# Reading a Two-Helix Minibinder Interface on PAI 1

The target is the putative protease synthase and sporulation negative regulatory protein PAI 1 from Lactobacillales, and the sequence used here may be only one domain of it. The binder is a minibinder of 68 residues, with a short N-terminal loop followed by helices that lie against the target.

Target sequence: MDITIQAVNSNNLSQLRQISIETFGDTFGSQNDQANLQEYFESAYNLPELTKELANRNSEFYFIFYNHHLAGYLKLNVGNGQSEKMGDKTLEVERIYIRKNFKRLGLGGKLIDVFFERARNLNKKTIWLGVWEHNEGAKIFYEKKGFSQFSDHIFELGGDPQRDILMKRGV

Starting binder sequence: QVVVREPTLEEYLQNNIQLAIISINMIEEIRSSGDESEEAEKMIRQFEEVIKEIMETIIEIIREMAQQ

The two are predicted to dock like this:
């Protein structure tokens, strides 16, 4: 059994787009209009946007592989790369996804280890993330990991307003 | 088991250069296809903006390297 973590770079742009669309669609697709999903993919996961994100030094992407198969990915932001103004002592987990066929193998826990390690190495005091309000499993999961709700925000999914709850934990 | 290392300034620079090259190649591909739609023009403008931001990042990295 081989589990590896790899930083994503310019050589991986196409893989990053494919896994981003696949995992977002698996997570939100059954509960959202296909036209709204397609519009979201074209705005959030188009090649210019992902290129911009990969070029940004305040954002970090990681792949996780299980027996040499791409199994999931992680996007972390600090400073002005964050989606909300949270100050200089915070790290945002913006995207954390495991592909459907690789769930229940402990890979989510490995990605959590990565973002705690990065927060420590960057001298951050707080990690924060958003959880879609209807994702009860994720809310319970992060509560068990010591996260607590402190705010919320609205994001647009193809013109359809959605609510995330914002959760944080000390490093 | 989980090992994550910080990229060097040189690695950041090379990554940004490659992303700029990719962006330039995408613009050229669109133009050579003859696609003059509003969608194609928008994509070109998006890549042009991305290239501008990448060049600013490259300059910042070069300034950091010069200060060592």
């Amino acid at each position: 059994m081989d589990i590896t973590i790899q930083a994503v770079n310019s050589n991986n742009l196409s893989q990053l787009r494919q896994i981003s669309i696949e995992t977002f669609g698996d997570t939100f697709g059954s509960q959202n209009d296909q036209a709204n999903l397609q519009e979201y993919f074209e705005s959030a996961y188009n090649l210019p946007e992902l290129t911009k994100e990969l070029a940004n030094r305040n954002s970090e992407f990681y792949f996780i592989f299980y027996n040499h198969h791409l199994a999931g990915y992680l996007k972390l932001n600090v400073g002005n790369g964050q989606s909300e103004k949270m100050g200089d002592k915070t790290l945002e987990v913006e995207r954390i996804y495991i592909r459907k066929n690789f769930k229940r193998l402990g890979l989510g826990g490995k990605l959590i280890d990565v973002f705690f390690e990065r927060a420590r190495n960057l001298n951050k005091k707080t990690i924060w993330l958003g959880v879609w309000e209807h994702n009860e499993g994720a809310k319970i999961f992060y509560e068990k990991k010591g996260f607590s709700q402190f705010s919320d925000h609205i994001f647009e999914l193809g013109g359809d307003p959605q609510r995330d709850i914002l959760m944080k934990r000390g490093v | 088991q989980v090992v994550v290392r910080e990229p060097t300034l040189e690695e950041y620079l090379q990554n940004n250069i490659q992303l700029a090259i990719i962006s330039i190649n995408m613009i050229e591909e669109i133009r050579s296809s003859g696609d003059e739609s509003e969608e194609a023009e928008k994509m070109i403008r998006q890549f042009e903006e991305v290239i501008k931001e990448i060049m600013e990042t490259i300059i910042e990295i070069i300034r950091e390297m010069a200060q060592q």

The site on the target combines greasy and charged surface. Its centre is a helical stretch with Leu47, Pro48, Thr51, Lys52, Leu54 and Ala55, flanked by the loop residues Val8, Asn9, Ser10 and Arg57. To one side lies a second patch, made by Ile5, Tyr62, Val114 and Arg118.

In the starting design, the binder's loop covers that second patch: Val2 and Val4 make nonpolar contacts, and Glu6 forms a salt bridge with the target's Arg118. The binder's first helix sets Leu19 among the target's Ser10, Thr51, Leu54 and Ala55. Its second helix lays Phe47 on the target's Leu47 and Pro48, and Ile54 on Ala55. Near the end of that helix, Glu64 pairs with the target's Arg57.

Every structure and every binding outcome below is a computed prediction; none has been measured. Each mutant is compared with the baseline, meaning the best design so far.

## The N-terminal loop and the start of the second helix

The first mutant carries two replacements: aspartate in place of Glu6 in the loop, and tryptophan in place of Phe47 in the second helix. For this pair, the model expects binding to rise. Asp6 keeps the salt bridge with the target's Arg118, as its unchanged negative charge allows. Trp47 still covers the target's Leu47 and Pro48, and now reaches Thr51 as well. Elsewhere, the binder's Glu53 loses its salt bridge with the target's Lys52, though the two still touch. The larger aromatic surface of tryptophan may account for the gain, but the replacements arrive together, so neither can be given the credit. Both enter the baseline.

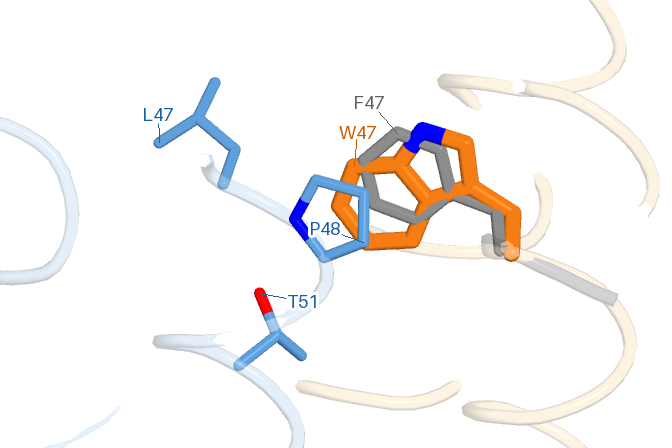
Tryptophan in place of the binder's Phe47, with the target's Leu47, Pro48 and Thr51; the old side chain is gray, the new one orange and the target's residues blue. Here and below, any dashes link polar atoms that lie close in one sampled model; only those that persist from model to model count as bonds in the text.

The next mutant has proline in place of Val3, in the loop. Status of this replacement: predicted affinity retained from the baseline. Val3 has no steady contact with the target, and neither does Pro3. With nothing gained or lost at the interface, an even result is what one would expect. The baseline stays as it is.

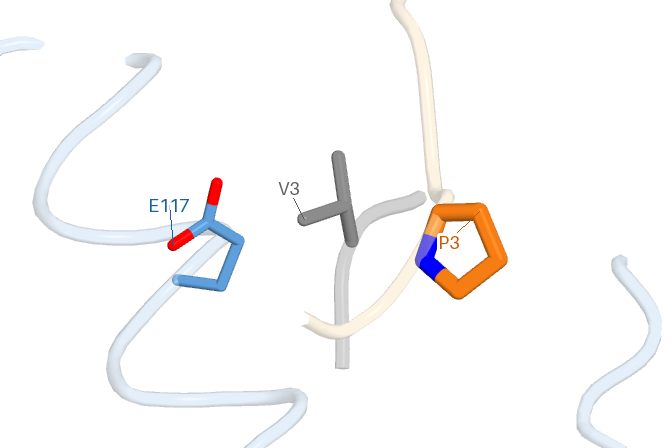
Proline in place of the binder's Val3, with the target's Glu117.

Now comes arginine in place of Pro7, where the loop approaches the first helix. This replacement vs. the baseline: stronger, by prediction. Pro7 makes no steady contact, whereas the side chain of Arg7 forms a hydrogen bond to the backbone of the target's Val8. The neighbouring Val4 also gains packing against the target's Val114. A long polar side chain can reach a partner that proline cannot, which probably contributes to the gain. As the only replacement in this mutant, Arg7 can be credited with the improvement, and it joins Asp6 and Trp47 in the baseline.

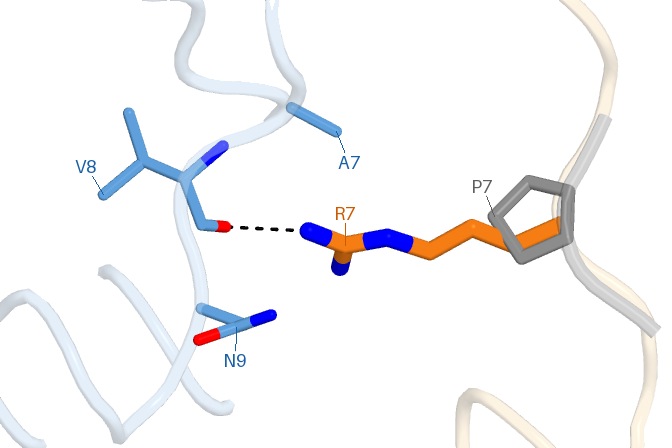
Arginine in place of the binder's Pro7, with the target's Ala7, Val8 and Asn9.

Proline in place of Val3 is then tried again, this time beside Arg7. The affinity it confers equals that of the baseline, according to the model. Position 3 still has no steady contact with the target. The backbone of the binder's Val4 picks up a hydrogen bond to the target's Asn121, yet the ranking does not move with it. The new neighbour at position 7 has not made position 3 matter, and the baseline is unchanged.

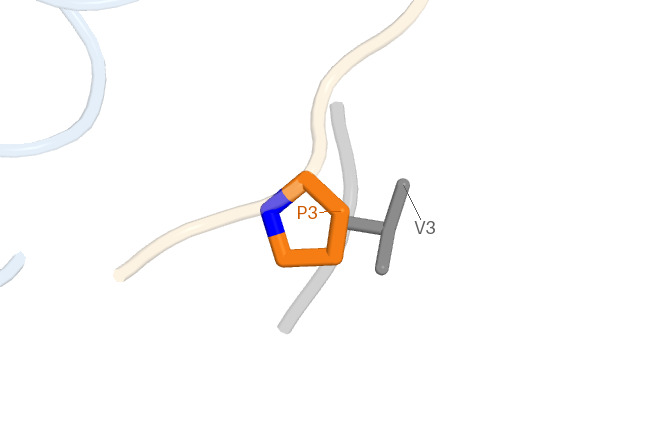
Proline in place of the binder's Val3, with no target residue close enough to be drawn.

## The helical face over Pro48 and Ala55

Attention moves to the first helix, with asparagine in place of Leu19. This mutant's affinity probably sinks far below the baseline. Leu19 sits among the target's Ser10, Thr51, Leu54 and Ala55; Asn19 keeps only Thr51 and Ala55. The binder's Asn15 also loses its packing on the target's Asn9. The likely reason is polarity: asparagine puts a polar group where leucine offered a nonpolar one, and it gains no hydrogen bond in return. The baseline keeps Leu19.

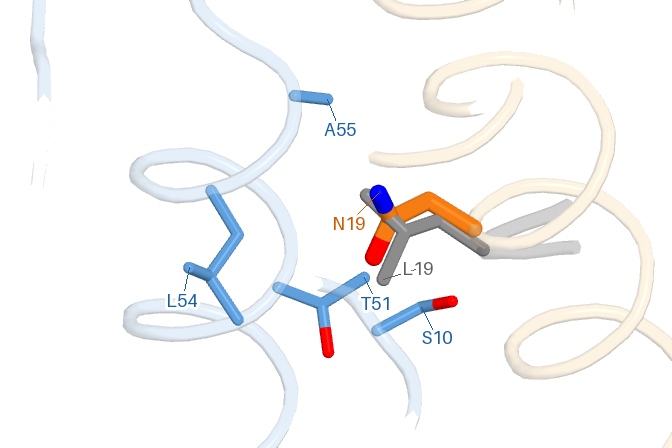
Asparagine in place of the binder's Leu19, with the target's Ser10, Thr51, Leu54 and Ala55.

A mutant of the second helix combines arginine in place of Gln46 with isoleucine in place of Thr57. Re: this pair on this binder, the model has it binding the target just like the baseline. Gln46 packs on the target's Pro48 and hydrogen-bonds to its Asn46. Arg46 keeps the packing and exchanges the hydrogen bond for a salt bridge with the target's Glu49, but it also brings its positive charge close to Lys52. Ile57 stays on the target's Arg57 and adds Ala55. In the loop, the binder's Val2 shifts from the target's Ile5 to Asp113. At position 46, attraction and repulsion may roughly offset each other. The baseline stands.

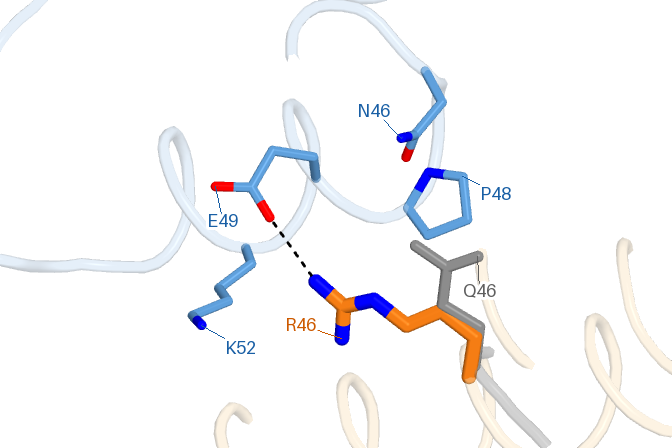
Arginine in place of the binder's Gln46, with the target's Asn46, Pro48, Glu49 and Lys52.

Next is proline in place of Ile54, well inside the second helix. For this replacement, the model expects binding to fall. The direct contact is not the obvious culprit, since Pro54 still packs on the target's Ala55, as Ile54 does. Around it, contacts rearrange: the binder's Ile22 gains packing on the target's Leu13, and Thr57 gains a hydrogen bond to the backbone of Ala55, while Asn16 loses its own hydrogen bond to that backbone. Proline fits poorly within a helix, so strain in the binder itself is a reasonable inference. Ile54 remains in the baseline.

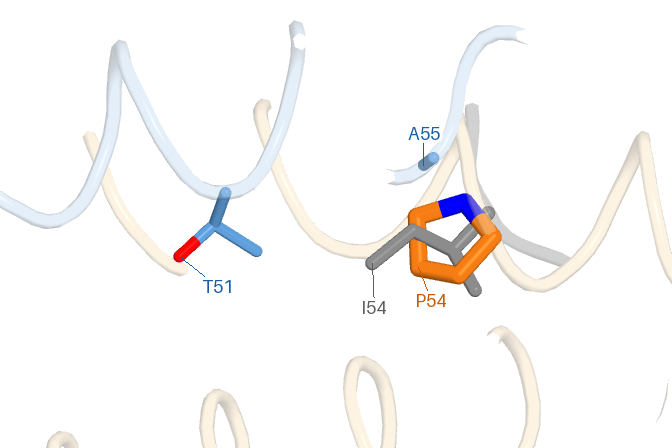
Proline in place of the binder's Ile54, with the target's Thr51 and Ala55.

Another double mutant has lysine in place of Glu53 and asparagine in place of Thr57. Status of the pair: affinity retained from the baseline, as predicted. Glu53 packs on the target's Lys52, and Lys53 leaves only a marginal contact there, as might be expected when two positive charges meet. Asn57 gives up packing on the target's Arg57 for a hydrogen bond to the backbone of Ala55. The binder's Asn15 loses its packing on Asn9. The contacts at position 53 appear to be worth little, or else the two replacements offset each other; this mutant cannot say which. The baseline is unchanged.

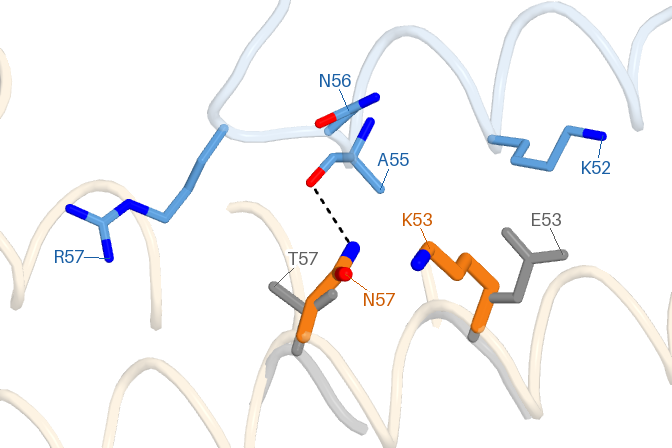
Asparagine in place of the binder's Thr57 and lysine in place of its Glu53, with the target's Lys52, Ala55, Asn56 and Arg57.

The following mutant touches both helices, with histidine in place of Asn16 and threonine in place of Ile54. This pair vs. the baseline: far weaker, by prediction. His16 keeps both of Asn16's contacts with the target's Ala55, the packing and the hydrogen bond to the backbone. Thr54, by contrast, only grazes Ala55, where Ile54 packs firmly. The binder's Tyr12 also comes off the target's Arg57. Asn15 swaps its hydrogen bond to the backbone of Leu54 for one to Ser10, and Glu53 regains its salt bridge with Lys52, but these gains do not rescue the design. Threonine is smaller and more polar than isoleucine, which makes it the likelier cause, although histidine cannot be cleared while the two travel together. Neither is kept.

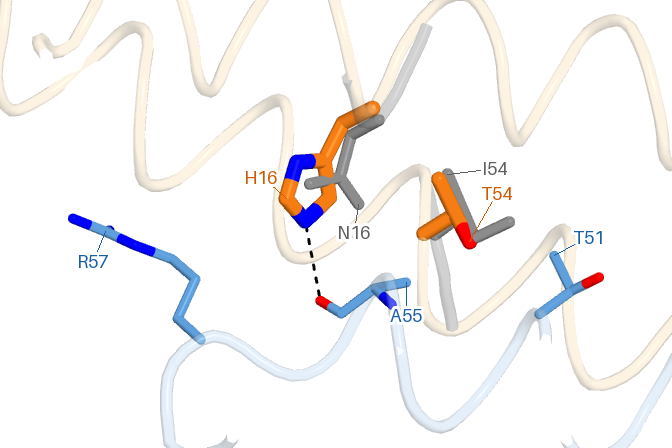
Histidine in place of the binder's Asn16 and threonine in place of its Ile54, with the target's Thr51, Ala55 and Arg57.

## The polar rim around Ser10, Lys52 and Arg57

Here the mutant has threonine in place of Asn15 and leucine in place of Glu53. The affinity conferred by this pair equals that of the baseline, in the model's estimate. Asn15 packs on the target's Asn9 and hydrogen-bonds to the backbone of Ser10 and Leu54; Thr15 keeps no steady contact at all. Leu53 still packs on the target's Lys52, through nonpolar surface. It is striking that so many polar contacts can go without a predicted cost. Perhaps they contribute little, or perhaps Leu53 compensates. The baseline retains Asn15 and Glu53.

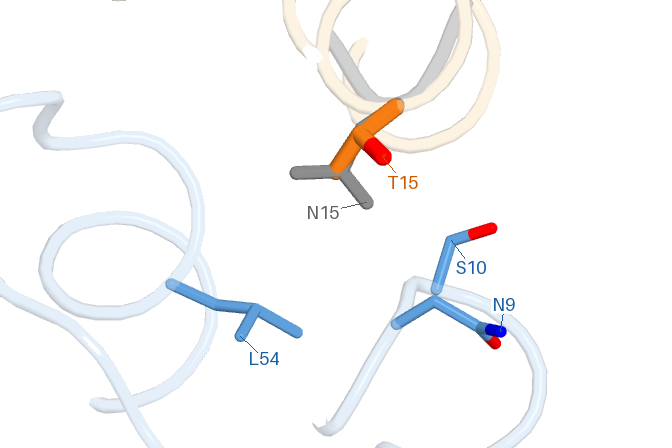
Threonine in place of the binder's Asn15, with the target's Asn9, Ser10 and Leu54.

Valine in place of Ile22 and isoleucine in place of Glu53 come next. This mutant's affinity probably stays level with the baseline. Ile22 packs on the target's Ser10; the shorter Val22 leaves that residue and makes slight contact with Leu13. Ile53 packs on the target's Lys52, just as Glu53 does, and Asn15 loses its packing on Asn9. Both new side chains are nonpolar, and the small loss of size at position 22 seems tolerable. The baseline does not change.

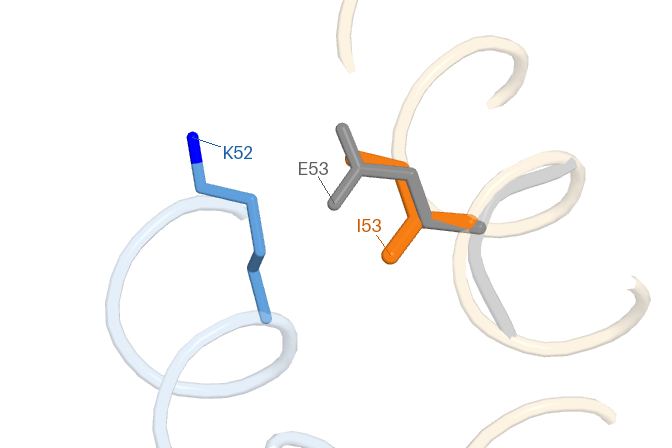
Isoleucine in place of the binder's Glu53, with the target's Lys52.

Isoleucine in place of Thr57 now appears alone. Re: this replacement on this binder, it is predicted to bind the target just like the baseline. Ile57 keeps the packing on the target's Arg57 and adds Ala55, as it does beside Arg46. The added nonpolar contact brings no visible benefit, and the contacts do not explain why. Thr57 stays in the baseline.

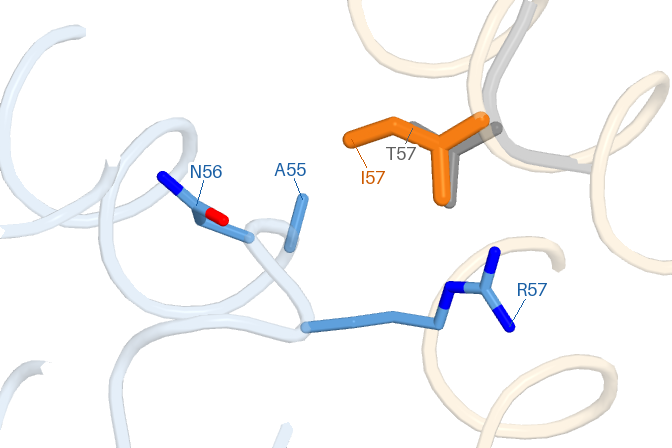
Isoleucine in place of the binder's Thr57, with the target's Ala55, Asn56 and Arg57.

Arginine in place of Gln46 is likewise tested by itself. For this replacement, the model expects binding to hold. The pattern at the target repeats: packing on Pro48 persists, the hydrogen bond to Asn46 gives way to a salt bridge with Glu49, and the positive charge of Lys52 lies nearby. Val2 of the binder also gains packing on Asp113. The balance of charges suggested earlier remains a fair reading. Gln46 is kept.

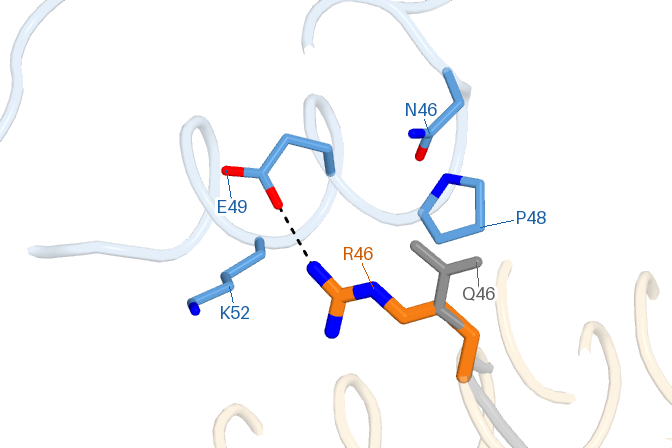
Arginine in place of the binder's Gln46, with the target's Asn46, Pro48, Glu49 and Lys52.

On the first helix, a mutant pairs glutamate in place of Tyr12 with glutamine in place of Asn16. Status of the pair: predicted affinity retained from the baseline. Tyr12 packs on the target's Arg57, and Glu12 answers the same residue with a salt bridge, opposite charges replacing aromatic packing. Gln16 preserves both the packing on Ala55 and the hydrogen bond to its backbone. Elsewhere, Glu53 regains its salt bridge with Lys52, while Val4 loses its packing on Val114. One way of holding Arg57 seems to substitute for another. The baseline remains in place.

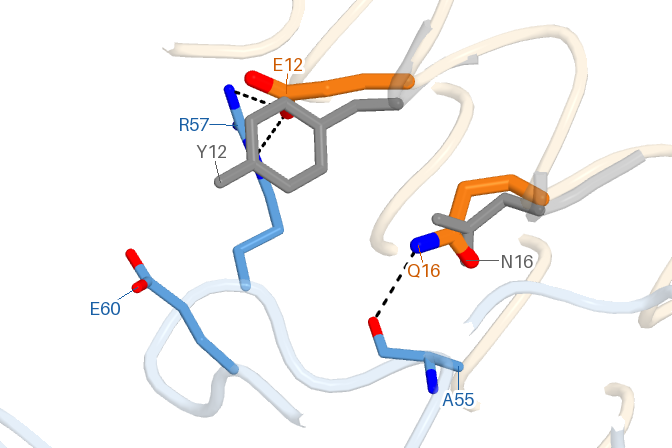
Glutamine in place of the binder's Asn16 and glutamate in place of its Tyr12, with the target's Ala55, Arg57 and Glu60.

Aspartate in place of Glu53 leaves the charge alone and shortens the side chain. This replacement vs. the baseline: equivalent, by prediction. Asp53 has only a faint contact with the target's Lys52, where Glu53 packs. Its shorter reach plausibly explains the weaker contact, but the ranking is unaffected. Glu53 stays.

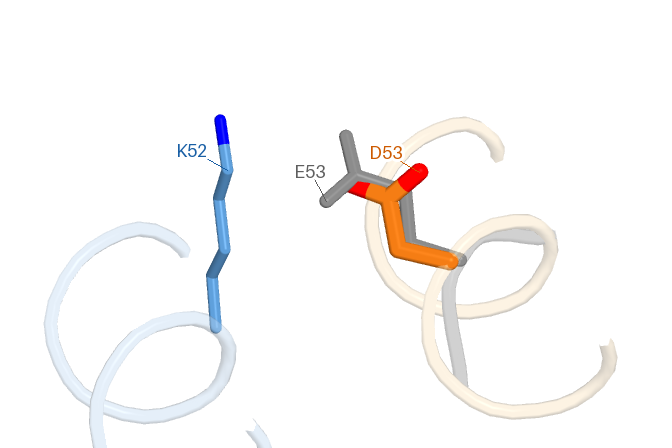
Aspartate in place of the binder's Glu53, with the target's Lys52.

## Back at the start of the loop

A mutant with asparagine in place of Val2 returns to the binder's N-terminus. The affinity it confers equals that of the baseline, the model predicts. Val2 packs on the target's Ile5, while Asn2 has no steady contact. The neighbouring Val3 takes over Ile5, and the backbone of Val4 gains hydrogen bonds to Arg118 and Asn121. Arg7, however, loses its hydrogen bond to the backbone of Val8. A nonpolar neighbour can plausibly stand in for Val2 here, and the mixed exchange fits an even result. Val2 remains.

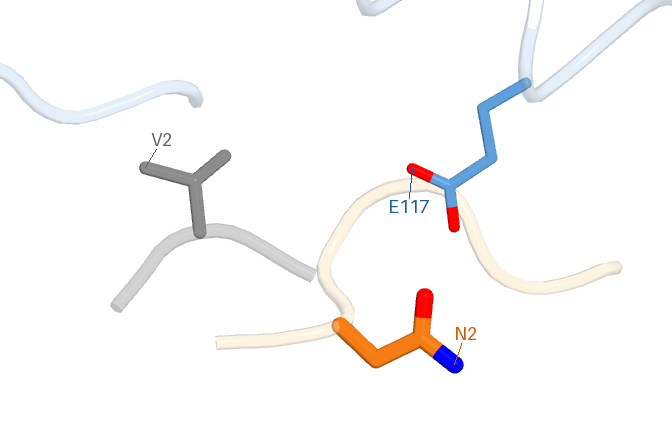
Asparagine in place of the binder's Val2, with the old binder laid onto the new pose and the target's Glu117 drawn.

The best design is therefore the baseline carrying Asp6, Arg7 and Trp47. It is predicted to bind far better than the starting design, and the model is confident in its interface.

Final binder sequence: QVVVRDRTLEEYLQNNIQLAIISINMIEEIRSSGDESEEAEKMIRQWEEVIKEIMETIIEIIREMAQQ

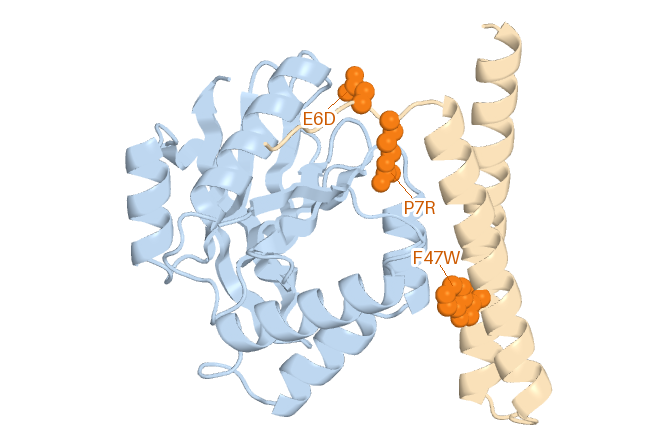
The whole final complex, with the target in pale blue, the binder in pale orange and the side chains that differ from the start as orange spheres.

## What this target wants from a binder

The predictions favor a nonpolar core pressed against the target's central helical stretch. Position 19 of the binder asks for a side chain like leucine, among Ser10, Thr51, Leu54 and Ala55; asparagine there carries a large predicted cost. Position 54 favors isoleucine over Ala55. Proline is predicted to weaken binding there, and threonine is suspect, though it was tested only alongside His16.

At position 47, a broad aromatic side chain suits Leu47, Pro48 and Thr51 of the target. Tryptophan belongs to an improved pair, so its own share is unknown. The same caution applies to Asp6, whose negative charge answers the target's Arg118. Arginine at position 7 has clearer support, having improved the prediction alone, but its hydrogen bond to Val8 may not be the whole story, since that contact can vanish without a predicted loss.

Around this core, the predictions allow freedom. Position 53 accepts acidic, basic and nonpolar side chains, although only aspartate was tested alone. Positions 2, 3, 46 and 57 also tolerate the replacements tried by themselves, and positions 12, 15 and 22 tolerate theirs within pairs. At position 16, glutamine is tolerated in a pair, while histidine remains in doubt. The safest course is to protect the nonpolar centre, avoid proline within the second helix, and not assume that an extra contact at the rim will strengthen binding.